Nanobody replacements on a response regulator receiver domain

The binder covers a helical face of the target together with the loops beside it. This surface mixes acidic side chains, which invite positive charge or hydrogen bonds, with greasy leucines, which prefer nonpolar company. The target is a response regulator receiver domain from Paraburkholderia, a member of a family of bacterial signalling domains switched by phosphorylation. The binder is a nanobody of 113 residues. The structures and the outcomes here are all computed, not measured; the binding effects may be plausible, but they are only predictions.

Target sequence: MTMTHTMPAIRVLLVDDNADATAALGTLLELEGHEVKRAQSGPDALSIVESFTPDVALIDITMPGMDGIELAQLLRLRAQCSQTKLVALTGYTDAASRFQTDERVFDCHLTKPLSLDDLADVMRRS
Starting nanobody: QVQLQESGGGLVQAGGSLRLSCAASGNIDSRIAMGWYRQAPGKEREFVAAIVWSQGTDYADSVKGRFTISRDNAKNTVYLQMNSLKPEDTAVYYCASLNGKYWGQGTQVTVSS

The predicted pose of the binder on its target:
């Protein structure tokens, strides 16, 4: 059987105020062959996208100051991010249903902690 | 029901300044970003500036360094400070929620050469 990971290398933006979470996930994605930029805040992410056009942005919703919903709204305004898939990362118990109601800011959401299957599924979705 | 009301437009000479205000009435979800759009005669409406509740901002390239968006969350009011105005800034300026749900009626800004 040739159950292969056939996704081409893509550009990933990781946004999570937890440095350990971004480092671990970033390493996983780099091992899968992707180009990864990491941000620990909304403003940091906005600065990064000035020179880095992600194919997908994985955004922790719950961040101090500018939260993931606010960040996603500003990312939607950037012409270079018009094709970027915006993915909400949420904790186990929350907030995903509340944050995804009425606004349709995110293209989809994932619950932390992420699995390899979750990541592959998100990256294959069009 | 939410209503947005712009004010502060007018006629100004090139190089001048204006400050627009947008007062919101009613219940807007504080997480919804607010912004300004503009439409010149015969052209499509274009994005100008946005601000989120936490005060993060974004601007169209054509206005960066000249325009400043701000908000007073206690007054539920958003402002656009427009400096170094050019004739190409002439347009009707609209306050809007960035989800496209709420729009003001617009205020005319005219910049004469």
């Amino acid at each position: 059987m040739t159950m292969t990971h056939t996704m081409p290398a893509i550009r990933v933006l990781l946004v999570d105020d937890n440095a350990d979470a971004t480092a671990a996930l970033g390493t996983l994605l780099e091992l899968e062959g992707h180009e990864v930029k990491r941000a620990q805040s909304g403003p940091d992410a906005l600065s990064i996208v000035e020179s880095f056009t992600p194919d997908v942005a994985l955004i922790d919703i719950t961040m101090p100051g500018m939260d993931g919903i606010e960040l996603a709204q500003l990312l939607r305004l950037r012409a270079q991010c018009s094709q970027t898939k915006l993915v909400a990362l949420t904790g186990y118990t929350d907030a995903a249903s509340r944050f995804q109601t009425d606004e349709r800011v995110f293209d989809c959401h994932l619950t932390k902690p992420l699995s390899l299957d979750d990541l592959a599924d998100v990256m294959r979705r069009s | 029901q939410v209503q947005l009301q712009e004010s502060g437009g007018g006629l100004v000479q090139a190089g001048g300044s204006l400050r627009l205000s947008c007062a919101a009435s009613g219940n807007i979800d504080s997480r919804i970003a607010m912004g300004w759009y503009r439409q010149a005669p015969g052209k499509e409406r274009e994005f100008v500036a946005a601000i989120v509740w936490s005060q993060g901002t974004d601007y169209a390239d054509s206005v960066k360094g000249r325009f400043t968006i701000s908000r007073d969350n206690a007054k539920n009011t958003v402002y656009l400070q427009m400096n170094s105005l050019k004739p190409e800034d002439t347009a009707v300026y609209y306050c809007a929620s960035l989800n496209g749900k709420y729009w003001g009626q617009g205020t005319q800004v005219t910049v004469s050469s």

Residues are counted straight along each chain, so the nanobody numbers do not follow an antibody scheme. In the starting model, the binder's first loop (CDR1) sets Arg31 in a salt bridge with the target's Asp67 and Ile32 against the target's Glu103. In the second loop (CDR2), Val52 sits on the target's Glu70 and Leu74, Ser54 hydrogen-bonds to Glu70, and Asp58 pairs with the target's Arg78. In the third loop (CDR3), Leu98 rests on the target's Leu77, as does Phe47 from the framework. This is the first parent, and each round tests replacements on the best design so far.

Round 1. Flagging arginine in place of Ser54, alanine in place of Gly56 and methionine in place of Leu98 — predicted to be looser than the parent. Ser54 hydrogen-bonds to the target's Glu70, Leu98 sits on its Leu77, and Gly56 only grazes Met66 and Leu74. The model finds no trustworthy placement for the variant, so there are no new contacts to read. Arginine's charge should suit Glu70, so charge does not explain the loss. The parent stays.

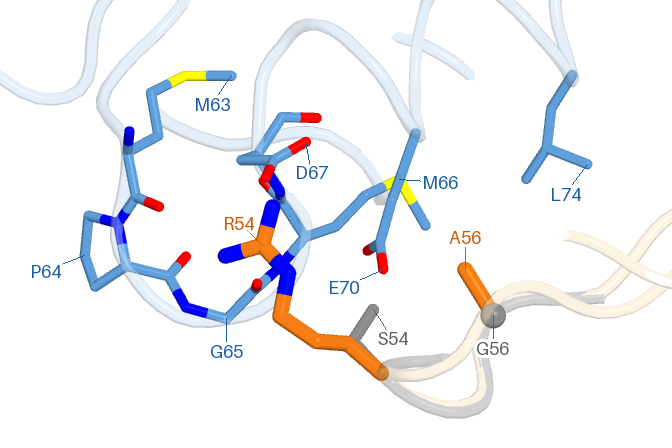
Arginine in place of Ser54 and alanine in place of Gly56, laid onto the earlier pose, with old side chains gray, new ones orange and target residues, including Met66, Asp67, Glu70 and Leu74, blue. Only one of the repeated predictions is pictured each time, with dashes for its possible hydrogen bonds; the text counts only contacts that most of the models share.

Round 2. The predicted outcome of lysine in place of Arg31, glutamate in place of Ile32 and tyrosine in place of Ser54 is a large loss of binding to the target. Arg31 pairs with the target's Asp67 and lies on Phe99; Ile32 rests on Glu103. The variant's pose is unreliable. One likely contributor is Glu32, which would put a negative charge near the target's own Glu103. The parent is unchanged.

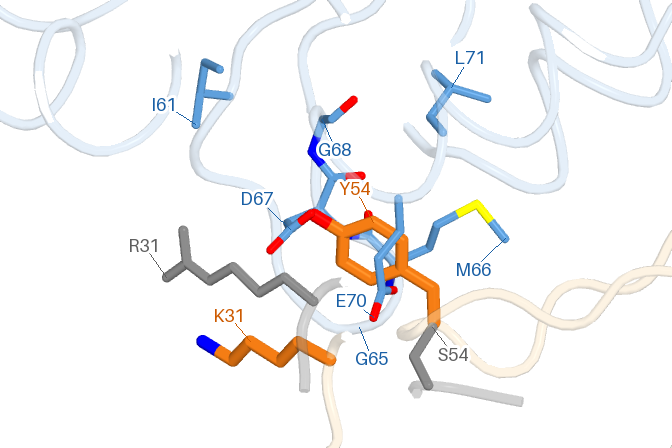
Lysine in place of Arg31 and tyrosine in place of Ser54, laid onto the earlier pose, near the target's Asp67 and Glu70.

Round 3. When arginine in place of Ser54 is introduced into the parent on its own, predicted binding to the target declines sharply. Ser54 makes two hydrogen bonds to the target's Glu70, one through its backbone and one through its side chain. Again the model cannot settle the variant. The longer side chain may be hard to fit here, but the contacts cannot confirm it. Ser54 remains.

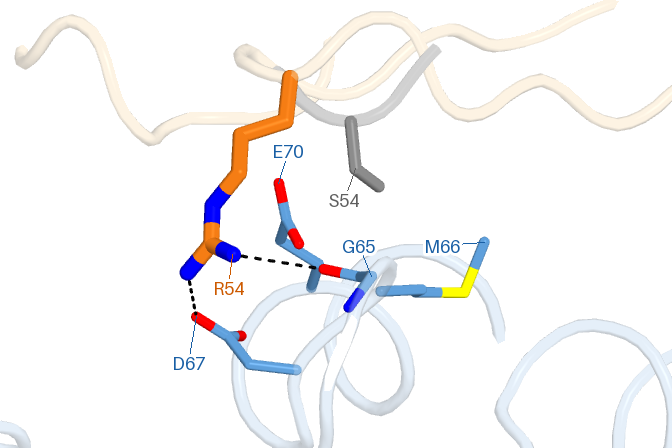
Arginine in place of Ser54, with the target's Met66, Asp67 and Glu70.

Round 4. Flagging asparagine in place of Arg31, tyrosine in place of Asp58 and serine in place of Leu98 — predicted to be much looser than the parent. The first two replacements remove the charged partners of the target's Asp67 and Arg78, and the third trims the side chain resting on Leu77. No dependable pose emerges. Losing two salt bridges at once probably matters, though the three changes cannot be separated. The parent carries on.

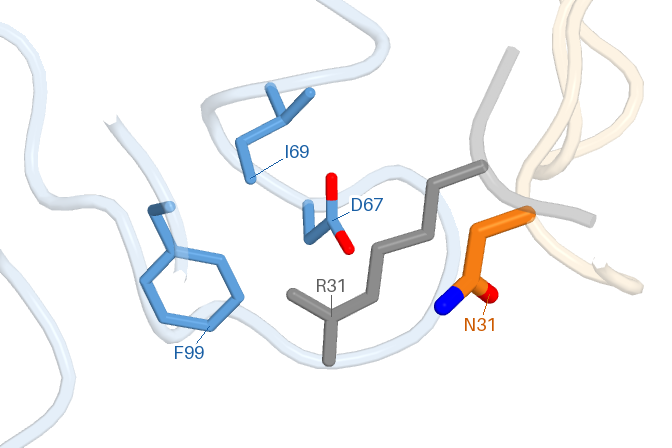
Asparagine in place of Arg31, laid onto the earlier pose, near the target's Asp67, Ile69 and Phe99.

Round 5. The predicted outcome of lysine in place of Arg31, lysine in place of Ala33 and asparagine in place of Gly56 is a large loss of binding to the target. In the parent, small Ala33 lies against the target's Gln73 and its backbone hydrogen-bonds there. The new pose cannot be trusted. A long, charged lysine probably crowds a spot that suits alanine, but the other two changes may share the cost. None is kept.

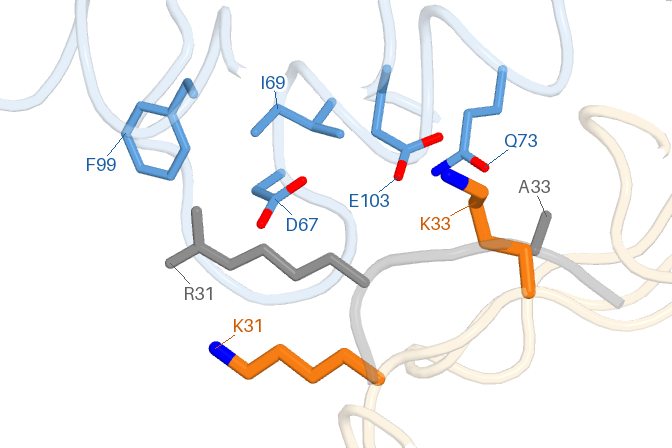
Lysine in place of Arg31 and of Ala33, laid onto the earlier pose, near the target's Asp67, Gln73, Phe99 and Glu103.

Round 6. When lysine in place of Ser54, phenylalanine in place of Leu98 and arginine in place of Asn99 are introduced into the parent, predicted binding to the target holds about steady. The pose shifts. Lys54 gains a salt bridge with the target's Asp67, and Phe98 spreads over Gln73, Arg76, Glu103 and Val105. But Arg99 sits near the target's Arg76, and Trp53 loses its backbone hydrogen bond to Glu70. The new attraction is perhaps offset by like charges meeting. The parent stays.

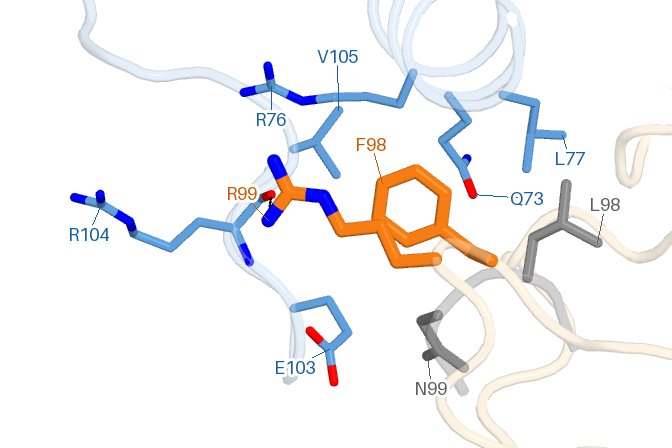
Phenylalanine in place of Leu98 and arginine in place of Asn99, with the target's Gln73, Arg76, Glu103 and Val105.

Round 7. Flagging tyrosine in place of Val52 — predicted to be much looser than the parent. Val52 is a compact, nonpolar residue resting on the target's Glu70 and Leu74. With tyrosine, the model offers no pose worth reading. The likely reason is size: a large ring has to enter a space that valine fills. Val52 is retained.

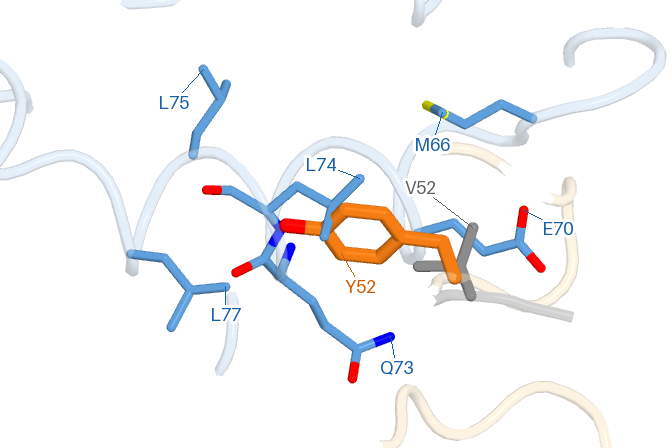
Tyrosine in place of Val52, laid onto the earlier pose, near the target's Glu70, Gln73, Leu74 and Leu77.

Round 8. The predicted outcome of asparagine in place of Val52, valine in place of Ser54 and glutamine in place of Gly56 is a large loss of binding to the target. All three lie in CDR2, close to the target's Glu70 and Leu74. The variant has no reliable pose. Val54 cannot make the side-chain hydrogen bond that Ser54 gives Glu70, which may be part of the cost. The parent is untouched.

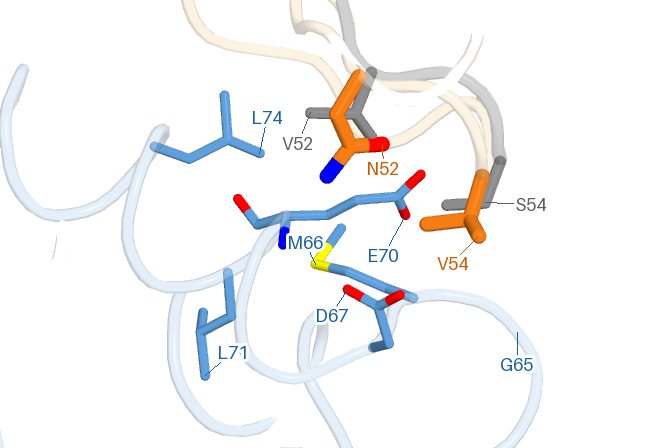
Asparagine in place of Val52 and valine in place of Ser54, laid onto the earlier pose, near the target's Met66, Glu70 and Leu74.

Round 9. When isoleucine in place of Arg31, serine in place of Ile32 and arginine in place of Lys101 are introduced into the parent, predicted binding to the target declines. Lys101 has no steady contact to lose, whereas Arg31 holds the target's Asp67 and Ile32 touches Glu103. The model is unsure where the variant sits. Uncharged Ile31 cannot replace the salt bridge, a probable part of the loss. All three are dropped.

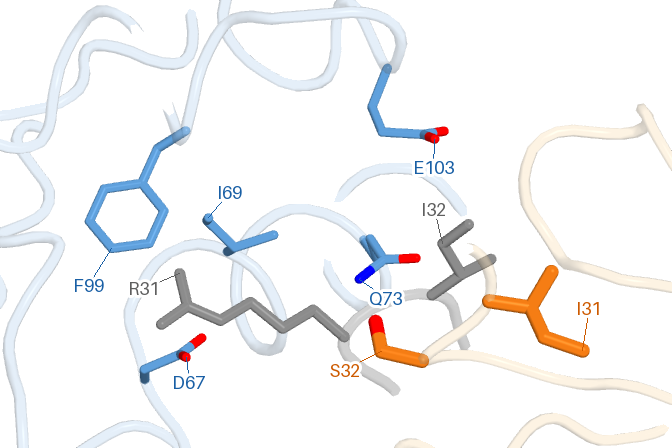
Isoleucine in place of Arg31 and serine in place of Ile32, laid onto the earlier pose, near the target's Asp67, Gln73, Phe99 and Glu103.

Round 10. Flagging serine in place of Ala50, histidine in place of Val52 and threonine in place of Ser54 — predicted to be much looser than the parent. Ala50 only brushes the target's Leu74 and Leu77, while Val52 and Ser54 both meet Glu70. No pose can be relied on. Histidine brings a bulkier, more polar ring to valine's place by Leu74, which may hurt, though the trio cannot be untangled. The parent continues.

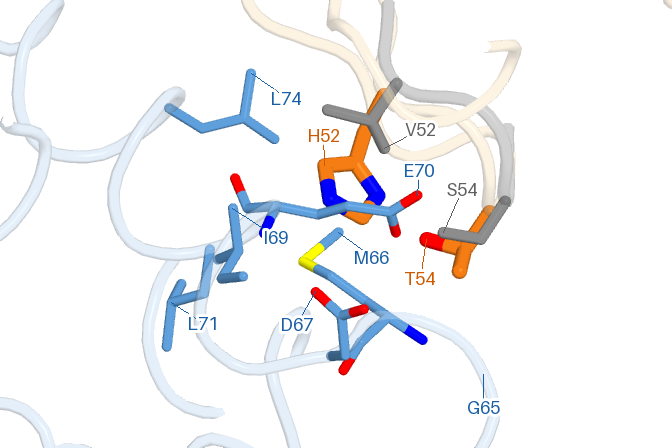
Histidine in place of Val52 and threonine in place of Ser54, laid onto the earlier pose, near the target's Met66, Asp67, Glu70 and Leu74.

Round 11. The predicted outcome of isoleucine in place of Asn99 is a gain in binding to the target. Asn99, in CDR3, has only a glancing contact with the target's Glu103. Ile99 reaches Gln73, Arg104 and Val105 instead. A greasy side chain meeting Val105 is a sensible explanation, and as the only change, it can take the credit. Ile99 joins the parent.

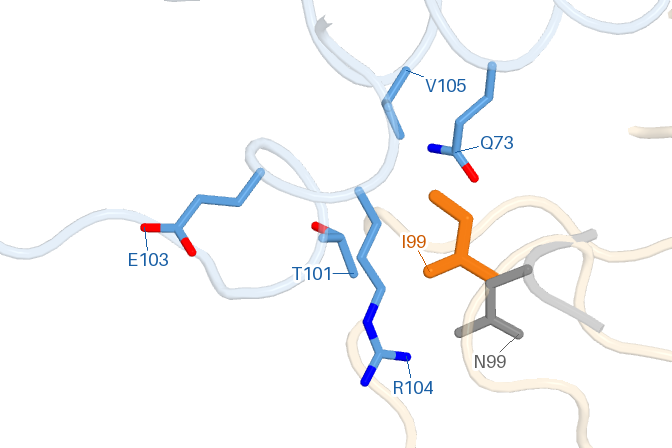
Isoleucine in place of Asn99, with the target's Gln73, Glu103, Arg104 and Val105.

Round 12. When arginine in place of Asp29 is introduced into the parent, predicted binding to the target declines. Asp29, in CDR1, lies against the target's Phe99; Arg29 finds no steady partner, and neighboring Arg31 leaves Phe99 too. Elsewhere, the binder's Lys64 gains a salt bridge with the target's Glu50. The lost contacts at Phe99 probably outweigh that gain. Asp29 stays.

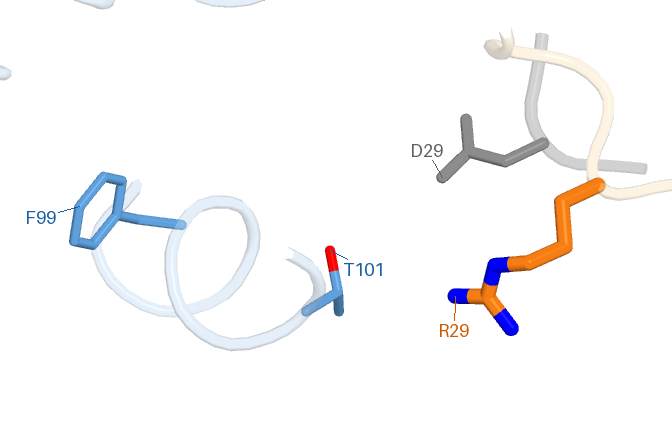
Arginine in place of Asp29, with the target's Phe99 and Thr101.

Round 13. Flagging asparagine in place of Ile32 — predicted to be looser than the parent. Ile32 now rests on the target's Thr101. Asn32 merely grazes Gln73, and Arg31 again loses its contact with Phe99. A polar side chain probably makes poorer use of this spot than isoleucine does. The parent keeps Ile32.

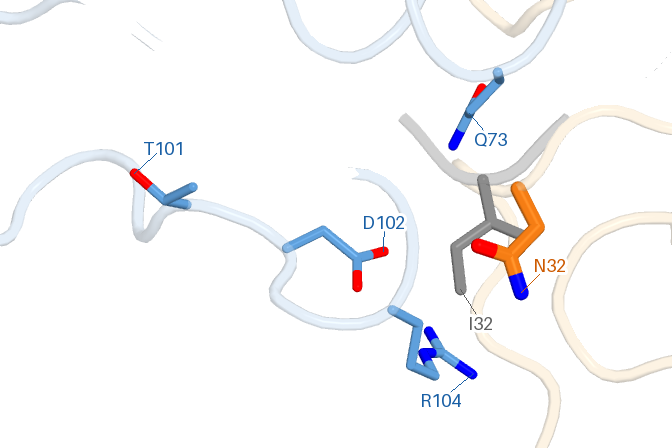
Asparagine in place of Ile32, with the target's Gln73, Thr101, Asp102 and Arg104.

Round 14. The predicted outcome of threonine in place of Val52, serine in place of Ile99 and leucine in place of Gly100 is a gain in binding to the target. The pose shifts. Thr52 keeps valine's contacts and adds a hydrogen bond to the target's Glu70; Ser99 moves to Arg76 and bonds through its backbone to Glu103; Leu100 covers Leu77 and Ala79. The binder's Tyr37 also hydrogen-bonds to the backbone of Leu77 and Ala79, while Ala33 loses its bond to Gln73. Leucine's new nonpolar contacts plausibly help, but the credit belongs to the set. All three are carried forward.

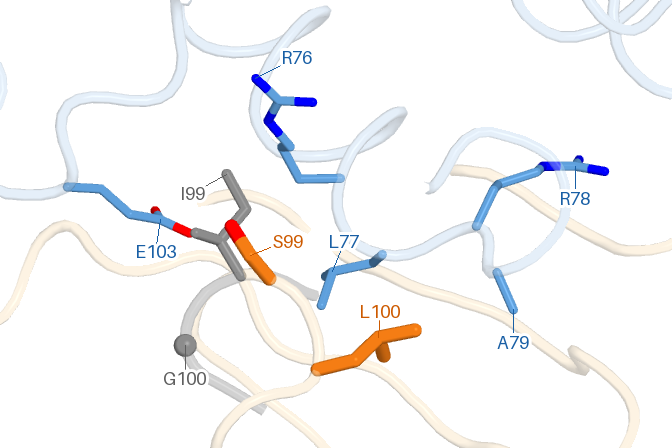
Serine in place of Ile99 and leucine in place of Gly100, the old binder laid onto the new pose, with the target's Arg76, Leu77, Ala79 and Glu103.

Round 15. When serine in place of Gly56, isoleucine in place of Thr57 and asparagine in place of Leu98 are introduced into the parent, predicted binding to the target improves. Ser56 now sits on the target's Met66 and Glu70 and hydrogen-bonds to Glu70. Ile57 touches as lightly as threonine did, and Asn98 has less contact with Glu103 than Leu98 had. Ser54 gives up its hydrogen bonds to Glu70. The polar contact from Ser56 may compensate, but no single change can be credited. All three enter the parent.

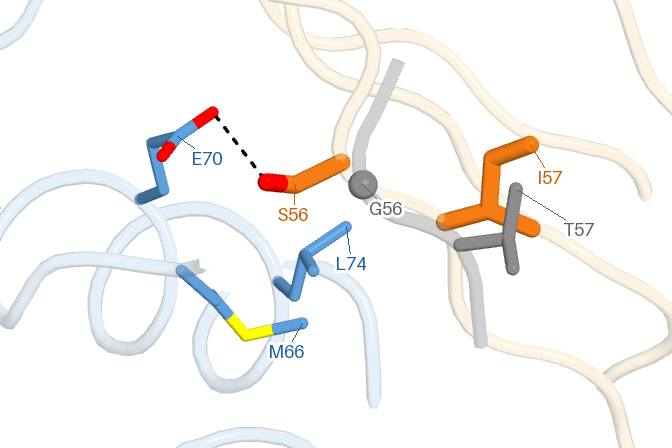
Serine in place of Gly56 and isoleucine in place of Thr57, with the target's Met66, Glu70 and Leu74.

Round 16. Flagging arginine in place of Ser54 — predicted to be about level with the parent. Ser54 now only grazes the target's Glu70, so there is less to lose than in round 3. Arg54 forms salt bridges with Asp67 and Glu70. Holding a long, flexible side chain in place may cost about as much as the charges return. The parent keeps serine.

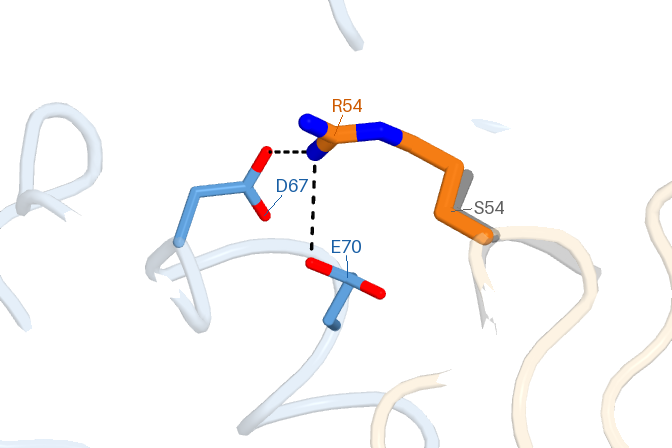
Arginine in place of Ser54, with the target's Asp67 and Glu70.

Round 17. The predicted outcome of phenylalanine in place of Ile51, threonine in place of Ser97 and glutamine in place of Ser99 is a large loss of binding to the target. Yet Phe51 touches the target's Leu74 as lightly as before, Gln99 stays on Arg76 and adds a hydrogen bond to the backbone of Arg104, and only Ser97's faint touch on Leu77 disappears. These contacts do not explain the drop. The parent stands.

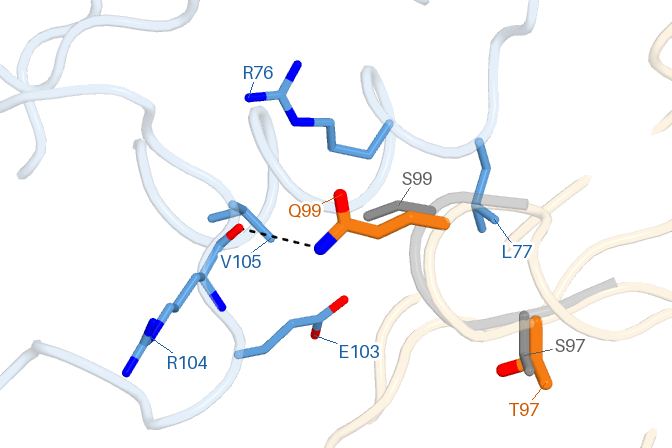
Glutamine in place of Ser99 and threonine in place of Ser97, with the target's Arg76, Leu77, Glu103 and Arg104.

Round 18. When arginine in place of Trp53 is introduced into the parent, predicted binding to the target holds about steady. Trp53 has no steady contact in this parent, and Arg53 finds none either. Nearby, Arg31 regains a backbone hydrogen bond to the target's Gln73 and Ser54 regains one to Glu70, without a clear benefit. A side chain that faces no partner probably has little to change. Trp53 remains.

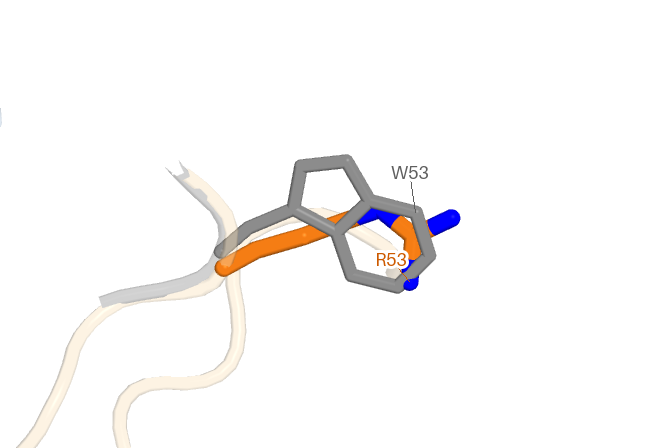
Arginine in place of Trp53, with no target residue close enough to be drawn.

Round 19. Flagging arginine in place of Ser30, tryptophan in place of Ser56 and phenylalanine in place of Ser99 — predicted to be much looser than the parent. Arg30 loses serine's contact with the target's Asp102. Trp56 shifts to Gly65 and Met66, giving up the hydrogen bond to Glu70, while Phe99 extends over Arg76, Arg104 and Val105. Backbone bonds return at Arg31, Ala33 and Ser54. The loss of Ser56's polar contact may weigh more, but the three changes cannot be separated. None is adopted.

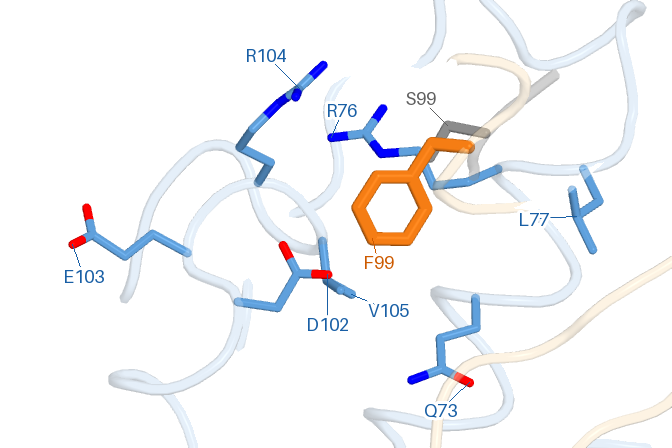
Phenylalanine in place of Ser99, with the target's Arg76, Glu103, Arg104 and Val105.

The overall best is therefore the round 15 design, predicted to bind far better than the starting nanobody. It carries Thr52, Ser56, Ile57, Asn98, Ser99 and Leu100.

Final nanobody: QVQLQESGGGLVQAGGSLRLSCAASGNIDSRIAMGWYRQAPGKEREFVAAITWSQSIDYADSVKGRFTISRDNAKNTVYLQMNSLKPEDTAVYYCASNSLKYWGQGTQVTVSS

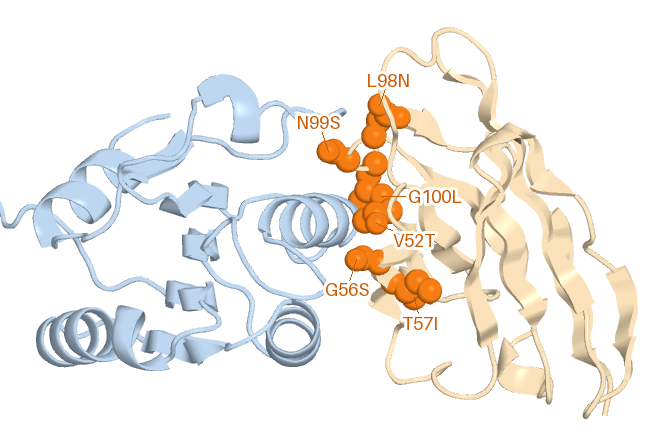
The whole final complex, target pale blue and binder pale orange, with the side chains that differ from the start shown as orange spheres.

What does this target want from a binder? The predictions favor small side chains that can hydrogen-bond facing the target's Glu70: threonine at 52 and serine at 56, though both arrived in company. Position 52 seems to want a compact residue, since tyrosine alone is predicted to be costly there, and asparagine and histidine appear only in losing sets. At 54, serine is the safe choice; arginine is predicted to hurt the first parent but to be neutral once the pose has moved.

Near the target's Leu77 and Ala79, a nonpolar side chain such as Leu100 looks useful, again with shared credit. Position 99 depends on its surroundings: isoleucine is predicted to help by itself in the earlier pose, and serine belongs to the later winning set. Asp58 faces the target's Arg78 and is best left acidic, although its only replacement came with two others.

In the first loop, the predictions favor keeping Asp29 and Ile32, each of which loses out when replaced alone. Arg31 is worth keeping too, though it was never tested alone. Position 53 appears tolerant in the final pose, on the strength of one replacement. What the predictions advise against is bulk at 52 and, less certainly, acid beside the target's Glu103. Nor should an added charge or an extra contact be assumed to improve predicted binding.